Mutating a minibinder against a FAS1 domain-containing protein

The target is a FAS1 domain-containing protein from Verrucomicrobiota.

Target sequence: MMKFFLSLLLVGASLSAKADNIVNVASNAGNFNTLLKAAVESGLANTLSEDGPFTVFAPTDSAFEKLPDEVIISLLKKENKDKLVSILKFHVIAGNYPSDKLPLLPLKTLNGQDVKFKVDDGDIFINGAKVLKANIKASNGIIHVIDGVLTPPKTISEASAKGIIVRGIQMGVPQFNHGNHSACADIYEISLRSLLMLPDAKLSEVNRKLVSKSLLRLSEMDSSTEKAWEARSTFDKLMLSEL

Starting binder: QEIQEKVDKTKAIFLRLEKRLLDDIENSDDDEEEIDEKKSFTLNKVLFYMEKFEKEYDDYDKSQ

The predicted pose of the binder on its target:
Amino acid sequence: MMKFFLSLLLVGASLSAKADNIVNVASNAGNFNTLLKAAVESGLANTLSEDGPFTVFAPTDSAFEKLPDEVIISLLKKENKDKLVSILKFHVIAGNYPSDKLPLLPLKTLNGQDVKFKVDDGDIFINGAKVLKANIKASNGIIHVIDGVLTPPKTISEASAKGIIVRGIQMGVPQFNHGNHSACADIYEISLRSLLMLPDAKLSEVNRKLVSKSLLRLSEMDSSTEKAWEARSTFDKLMLSEL
Amino acid sequence: QEIQEKVDKTKAIFLRLEKRLLDDIENSDDDEEEIDEKKSFTLNKVLFYMEKFEKEYDDYDKSQ
């Protein structure tokens, strides 16, 4: 009698001790509120409630605070749902990857693009974001807590010097023509600085020097009109060269 | 004046991302390929913010 009563209690406790899925574990932790809101609005929360296994790189609320509020608000707009889904899927790998199994080679995420891991002084980094806490277990996978939001490299294949220049001109010229010369100059300056962020294969060293010299001349100018013409002249030179 | 405020915010975001990239490059032993990957990821973030600015610019232009 007493032994059967004890066995019944153990069975009941065992049933109540069942591990929560990734969504419930993140919800109970209390510091993933932005991530969970985004996951619900994107529909990814339903995916992460399935059998898995999944490995999730979960940015904290503090990690999201490193982004400007305008970015977060924009991503949560209905018209940006596809971008939100792509970004959130970039945080998810199909499979069970404890921290000791995170390879030195890229792993493909649910958005179809790869993430890279680096170990530096015993710390694990994923695309430059630091793992703050690893190996949080869930019934359908593992959570690794990270200090930054992972941004998909989807635009790398579309990023080009020509594309940056054309976009800058298209945004700036209407401003200049409407008398907003300062806005045009600043749009052109942003475009020049973006060119320097291109990989070496996408912008030659000669053209990088042209851009750098243009930015230096802009810093020495007082007139927004002069800045706009200087930057535009540099764009025209770059468009004539082999980029 | 209103469009300039939007441009100022976008420029500030860009400059913050640029500083982070330069700090990451300076404080690491990355090889050329790793540096290019960091540049590419930063550029992706910049392109995201430029796209956001384009939408705000389009909304402003339609309101004129």

All structures and binding effects here are computed, not measured, and may be mistaken.

What does Leu47Met, in the binder's second helix, do to the starting design?

Result: The rank hardly moves, so the start remains the incumbent, the best design so far. Leucine grazes the target's Ala159 and Arg167, and methionine grazes Thr155 and Arg167, suggesting that neither contributes much.

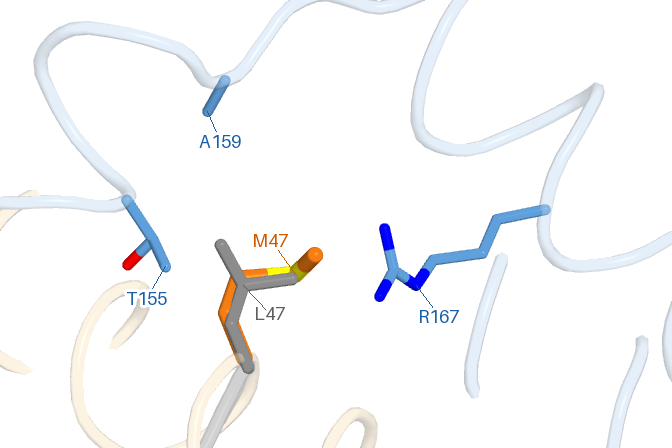
Leu47Met beside Thr155, Ala159 and Arg167, with the old side chain gray, the new one orange and target residues blue. Here and below, any dashes link polar atoms that lie close in one sampled model; the text follows the consensus of the predictions, so the two can differ.

How do Leu43Lys and Tyr57Glu, both in the second helix, fare together?

Result: The pair ranks far lower and is dropped. Leu43 rests against the target's Met197 and Leu198, and Tyr57 hydrogen-bonds to its Gln175, but the variant cannot be placed reliably. Burying lysine among nonpolar groups may be costly, though either mutation could be responsible.

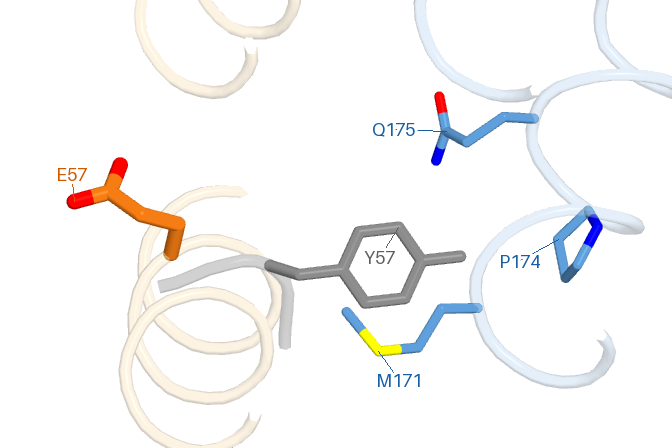
Tyr57Glu laid onto the earlier pose, near target Met171, Pro174 and Gln175.

What about Gln1Asn at the binder's tip, with Arg20Glu in the first helix?

Result: This variant ranks higher and becomes the incumbent. Neither residue at position 1 holds a steady contact, while Glu20 loses arginine's faint touch on the target's Lys66. Removing a positive charge near that lysine might help, but the two effects cannot be separated.

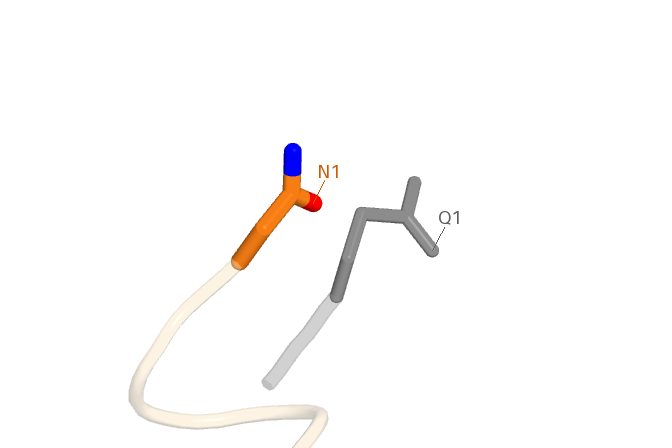
Gln1Asn, with no target residue close enough to draw.

Does Glu33Asp, in the second helix, make a difference?

Result: It ranks about level and is not kept. Both acids form a salt bridge with the target's Lys154, so the shorter reach appears sufficient.

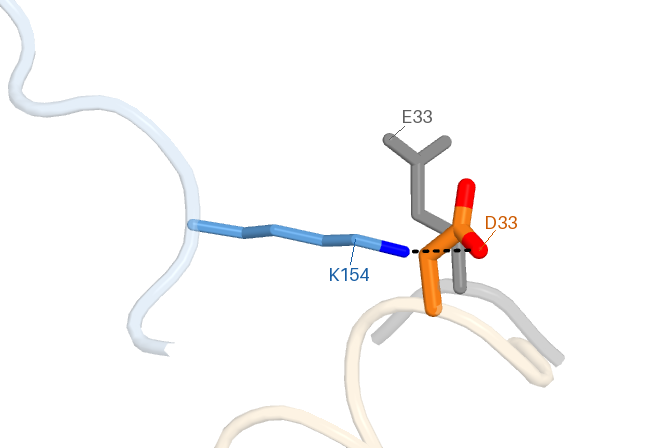
Glu33Asp beside target Lys154.

What follows from Gln4Lys in the first helix?

Result: The design ranks far lower, and the incumbent stays. Glutamine hydrogen-bonds to the target's Ser182, Asp186 and the backbone of Ala183; lysine only brushes Asn180 and Ser182. The binder shifts, and its Phe14 loses contacts. An amide both donates and accepts hydrogen bonds, which probably suits this site better than lysine, a donor only.

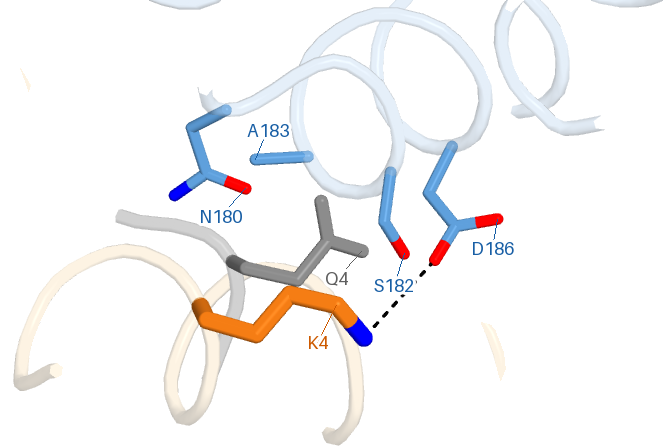
Gln4Lys near target Asn180, Ser182, Ala183 and Asp186, with the old binder laid onto the new pose.

Where does Phe14Val, also in the first helix, leave the design?

Result: It ranks far higher and is carried forward. Phenylalanine lies against the target's Ile190, Arg193, Ser194 and Met197, whereas valine keeps only Ile190. Meanwhile the binder's Glu18 settles against target Arg193, its Asp36 hydrogen-bonds to the backbone of target Asp200, and its Lys39 forms a salt bridge with that aspartate. The smaller side chain plausibly lets both helices seat better.

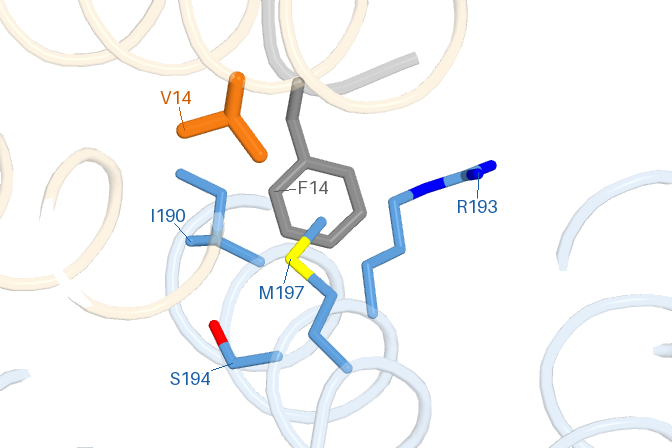
Phe14Val among target Ile190, Arg193, Ser194 and Met197.

What happens when this step pairs Gln4Lys with Asp24Glu in the first helix?

Result: The variant ranks far lower and is set aside. Lys4 hydrogen-bonds to the target's Ser182 and forms a salt bridge with Asp186, but lacks glutamine's bond to the Ala183 backbone. Position 24 has no lasting contact either way. Given its earlier showing alone, Gln4Lys is the likelier cause, despite the charge pairing.

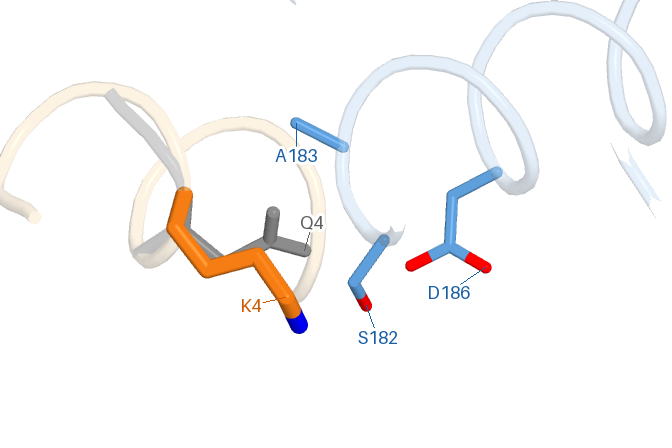
Gln4Lys near target Ser182, Ala183 and Asp186, with the old binder laid onto the new pose.

How does the first helix take Val7Tyr?

Result: Tyrosine ranks lower, so valine stays. Valine sits against the target's Asp186, while the ring reaches Gln175, Ala183 and Ile187. The binder's Phe53 loses its packing on target Met171 and Ile187, suggesting that tyrosine gains contacts at a neighbor's expense.

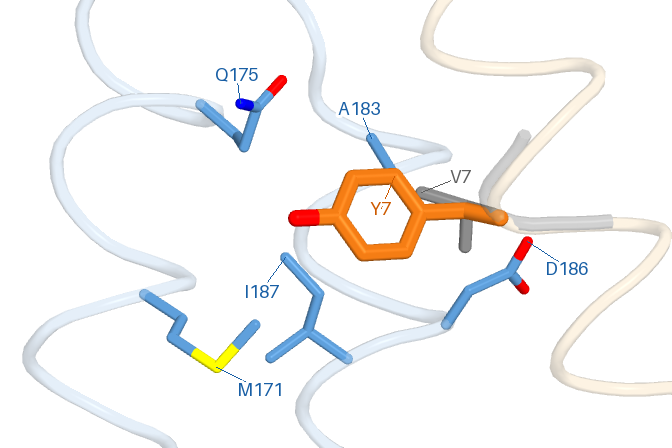
Val7Tyr near target Met171, Gln175, Ala183, Asp186 and Ile187, with the old binder laid onto the new pose.

What is the effect of Leu22Tyr, further along that helix?

Result: The rank is essentially unchanged, and leucine is retained. Leucine has no steady contact, and tyrosine merely skims the target's Leu196 and Met197. The binder's hydrogen bond and salt bridge to target Asp200 disappear without evident cost.

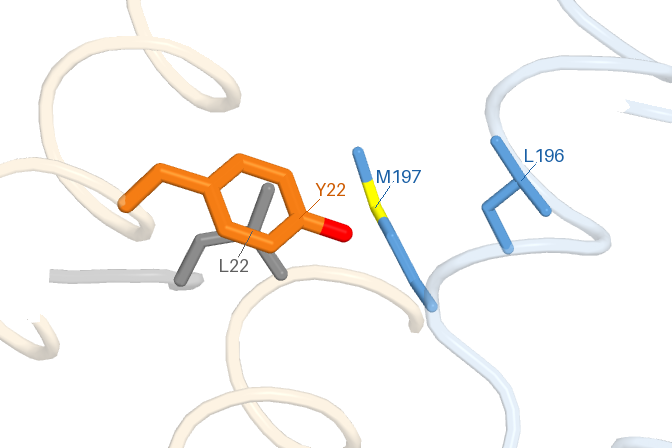
Leu22Tyr beside target Leu196 and Met197.

How do Leu43Phe and Tyr57Phe, in the second helix, compare with the incumbent?

Result: Together they rank far lower, and neither is kept. Phe43 retains leucine's contacts with the target's Ala159, Ile164, Ser194, Met197 and Leu198, adding Ile156. Phe57 stays on target Gln175 and adds Met171. However, the binder shifts, parting its Val14 from target Ile190 and its Met50 from Met171. Crowding at position 43 is a possible cause, though this step does not isolate it.

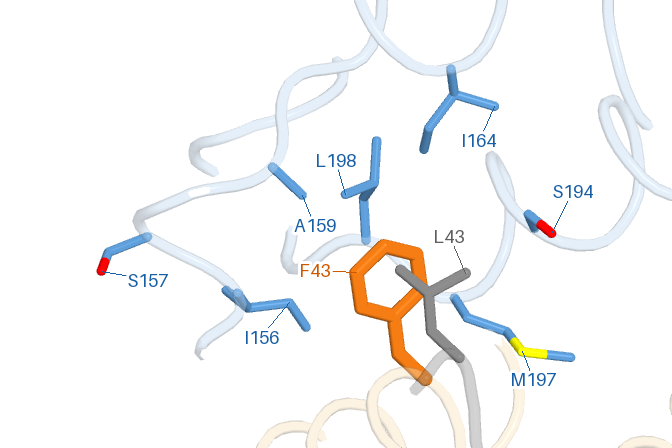
Leu43Phe among target Ile156, Ser157, Ala159, Ile164, Ser194, Met197 and Leu198.

What does Phe48Asp do in the second helix?

Result: It roughly ties with the incumbent, which stays. The ring only grazes the target's Lys108, and aspartate finds no steady partner. Such a marginal role may explain why a drastic chemical change is tolerated.

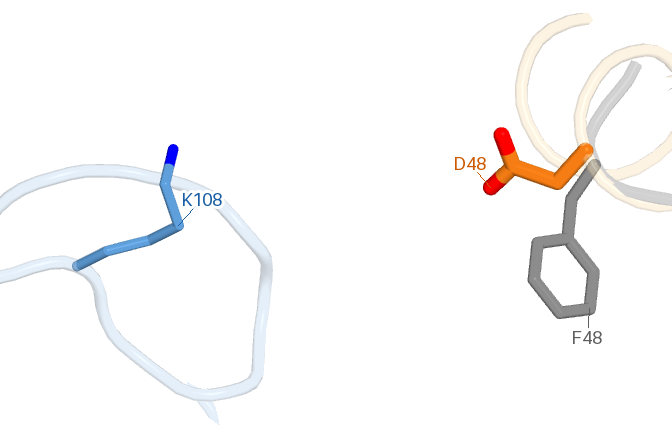
Phe48Asp beside target Lys108.

Does Ala12Ser, in the first helix, alter the ranking?

Result: Not appreciably, and alanine remains. Neither side chain holds on to the target, so the added hydroxyl seems to offer the interface little.

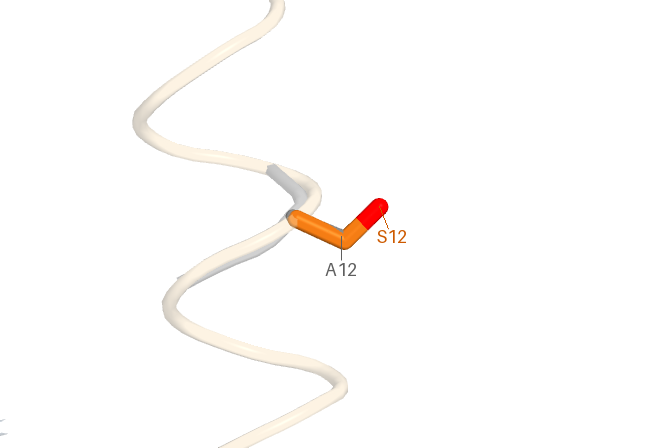
Ala12Ser, with the old binder laid onto the new pose and no target residue near enough to draw.

What comes of Thr42Leu in the second helix?

Result: Leucine ranks far lower and is discarded. Both residues touch the target's Met197, but the binder's Glu18 now loses that methionine, and its Val14 loses target Ile190. The extra bulk may disturb how the first helix sits.

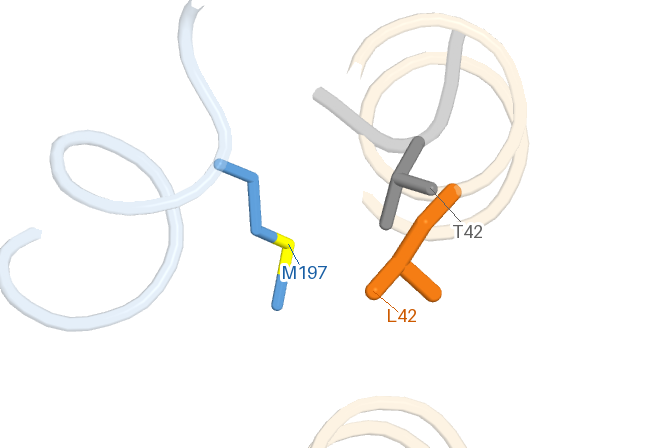
Thr42Leu beside target Met197.

How does Lys39Val, a turn earlier in that helix, perform?

Result: It ranks far lower, so lysine is kept. Valine still meets the target's Met197 and removes a like charge near Arg208, but cannot form the salt bridge to Asp200. The binder shifts, and its Asp36 leaves target Pro199 and Asp200. Since Leu22Tyr loses the bridge without penalty, lysine's length may matter alongside its charge.

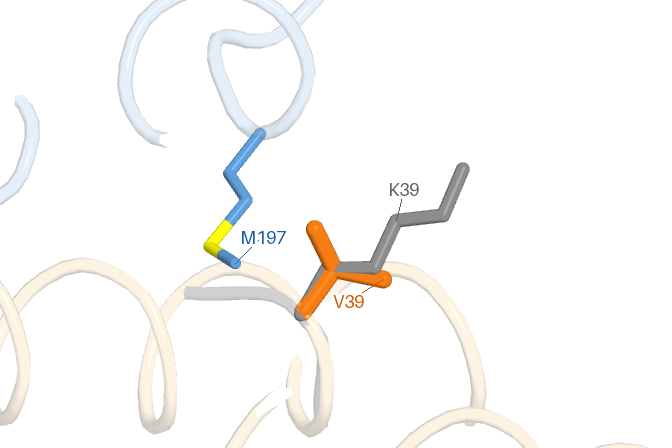
Lys39Val beside target Met197, with the old binder laid onto the new pose.

What if the second helix carries Phe53Ile?

Result: The variant ranks about the same and is not adopted. Isoleucine keeps the target's Met171 but gives up Ile187, which the binder's Val7 now touches, perhaps compensating.

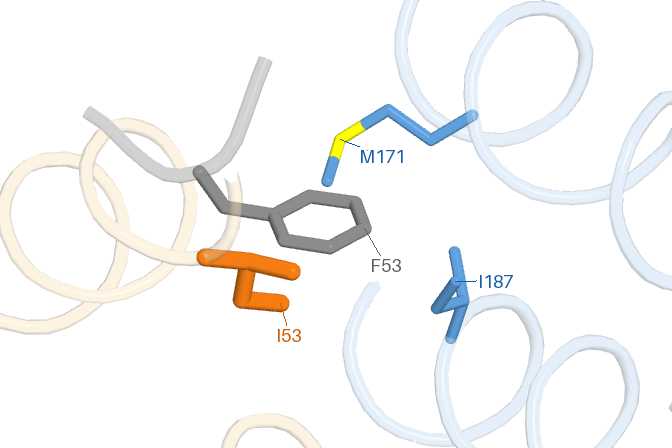
Phe53Ile beside target Met171 and Ile187.

Where does Leu15Gln, in the first helix, rank?

Result: Lower than the incumbent, which stands. Leucine lies against the target's Arg193, whereas glutamine only brushes it and Glu189. Arginine's stem is nonpolar and probably suits a hydrophobic partner better.

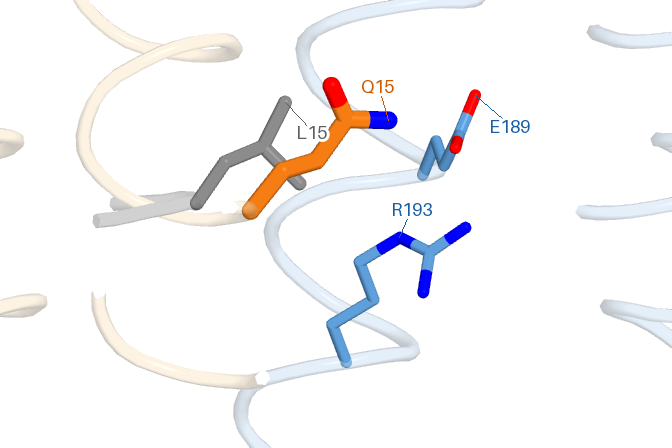
Leu15Gln beside target Glu189 and Arg193.

How does Tyr57Ile, in the second helix, fare?

Result: This mutation ranks higher and joins the incumbent. Tyrosine leans on the target's Gln175, while isoleucine scarcely reaches it, and the binder shifts. A smaller residue may allow better seating, but the contacts do not explain the gain.

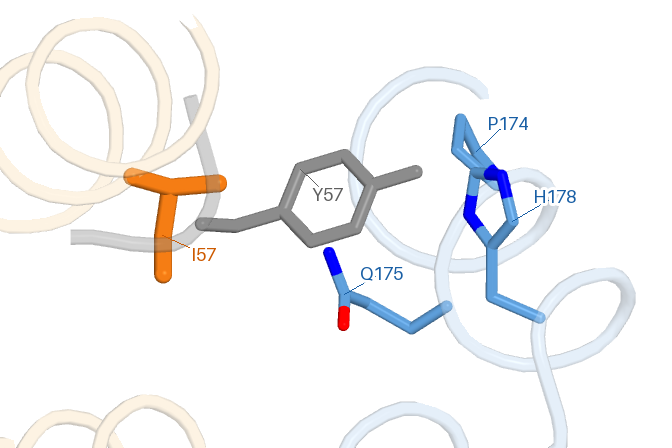
Tyr57Ile near target Pro174, Gln175 and His178.

The best design overall carries Gln1Asn, Phe14Val, Arg20Glu and Tyr57Ile. It ranks far higher than the start, and its interface is predicted with confidence.

Final binder: NEIQEKVDKTKAIVLRLEKELLDDIENSDDDEEEIDEKKSFTLNKVLFYMEKFEKEIDDYDKSQ

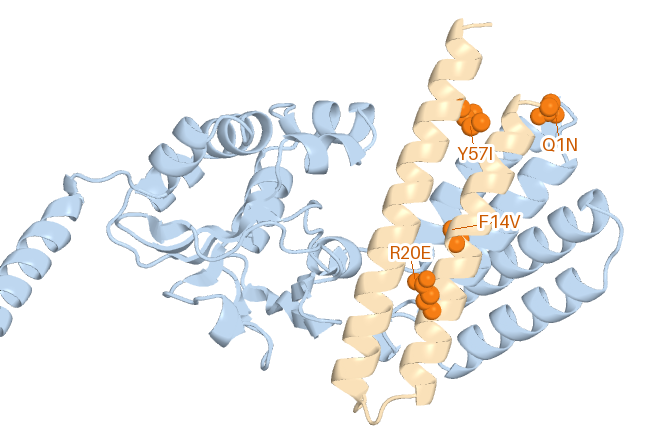
The final complex, with the target pale blue, the binder pale orange and side chains that differ from the start as orange spheres.

Against this target, the predictions favor a nonpolar core of moderately sized side chains: binder Val14 on target Ile190, Thr42 on target Met197, and Leu43 among target Ile164, Met197 and Leu198. Around it, they favor the binder's Gln4 amide bonding to target Ser182, Ala183 and Asp186, its hydrophobic Leu15 against Arg193, and its long, positive Lys39 reaching Asp200. Isoleucine is preferred to tyrosine at binder position 57, while positions 12, 22, 33, 47, 48 and 53 tolerate the substitutions tried.

The predictions disfavor lysine at binder position 4, glutamine at 15, valine at 39, and the bulkier residues tried at 7, 14 and 42. Charge or a ring at 43 is also suspect, though seen only in paired mutations. A side chain that touches more of the target can still rank lower when its neighbors lose their own contacts.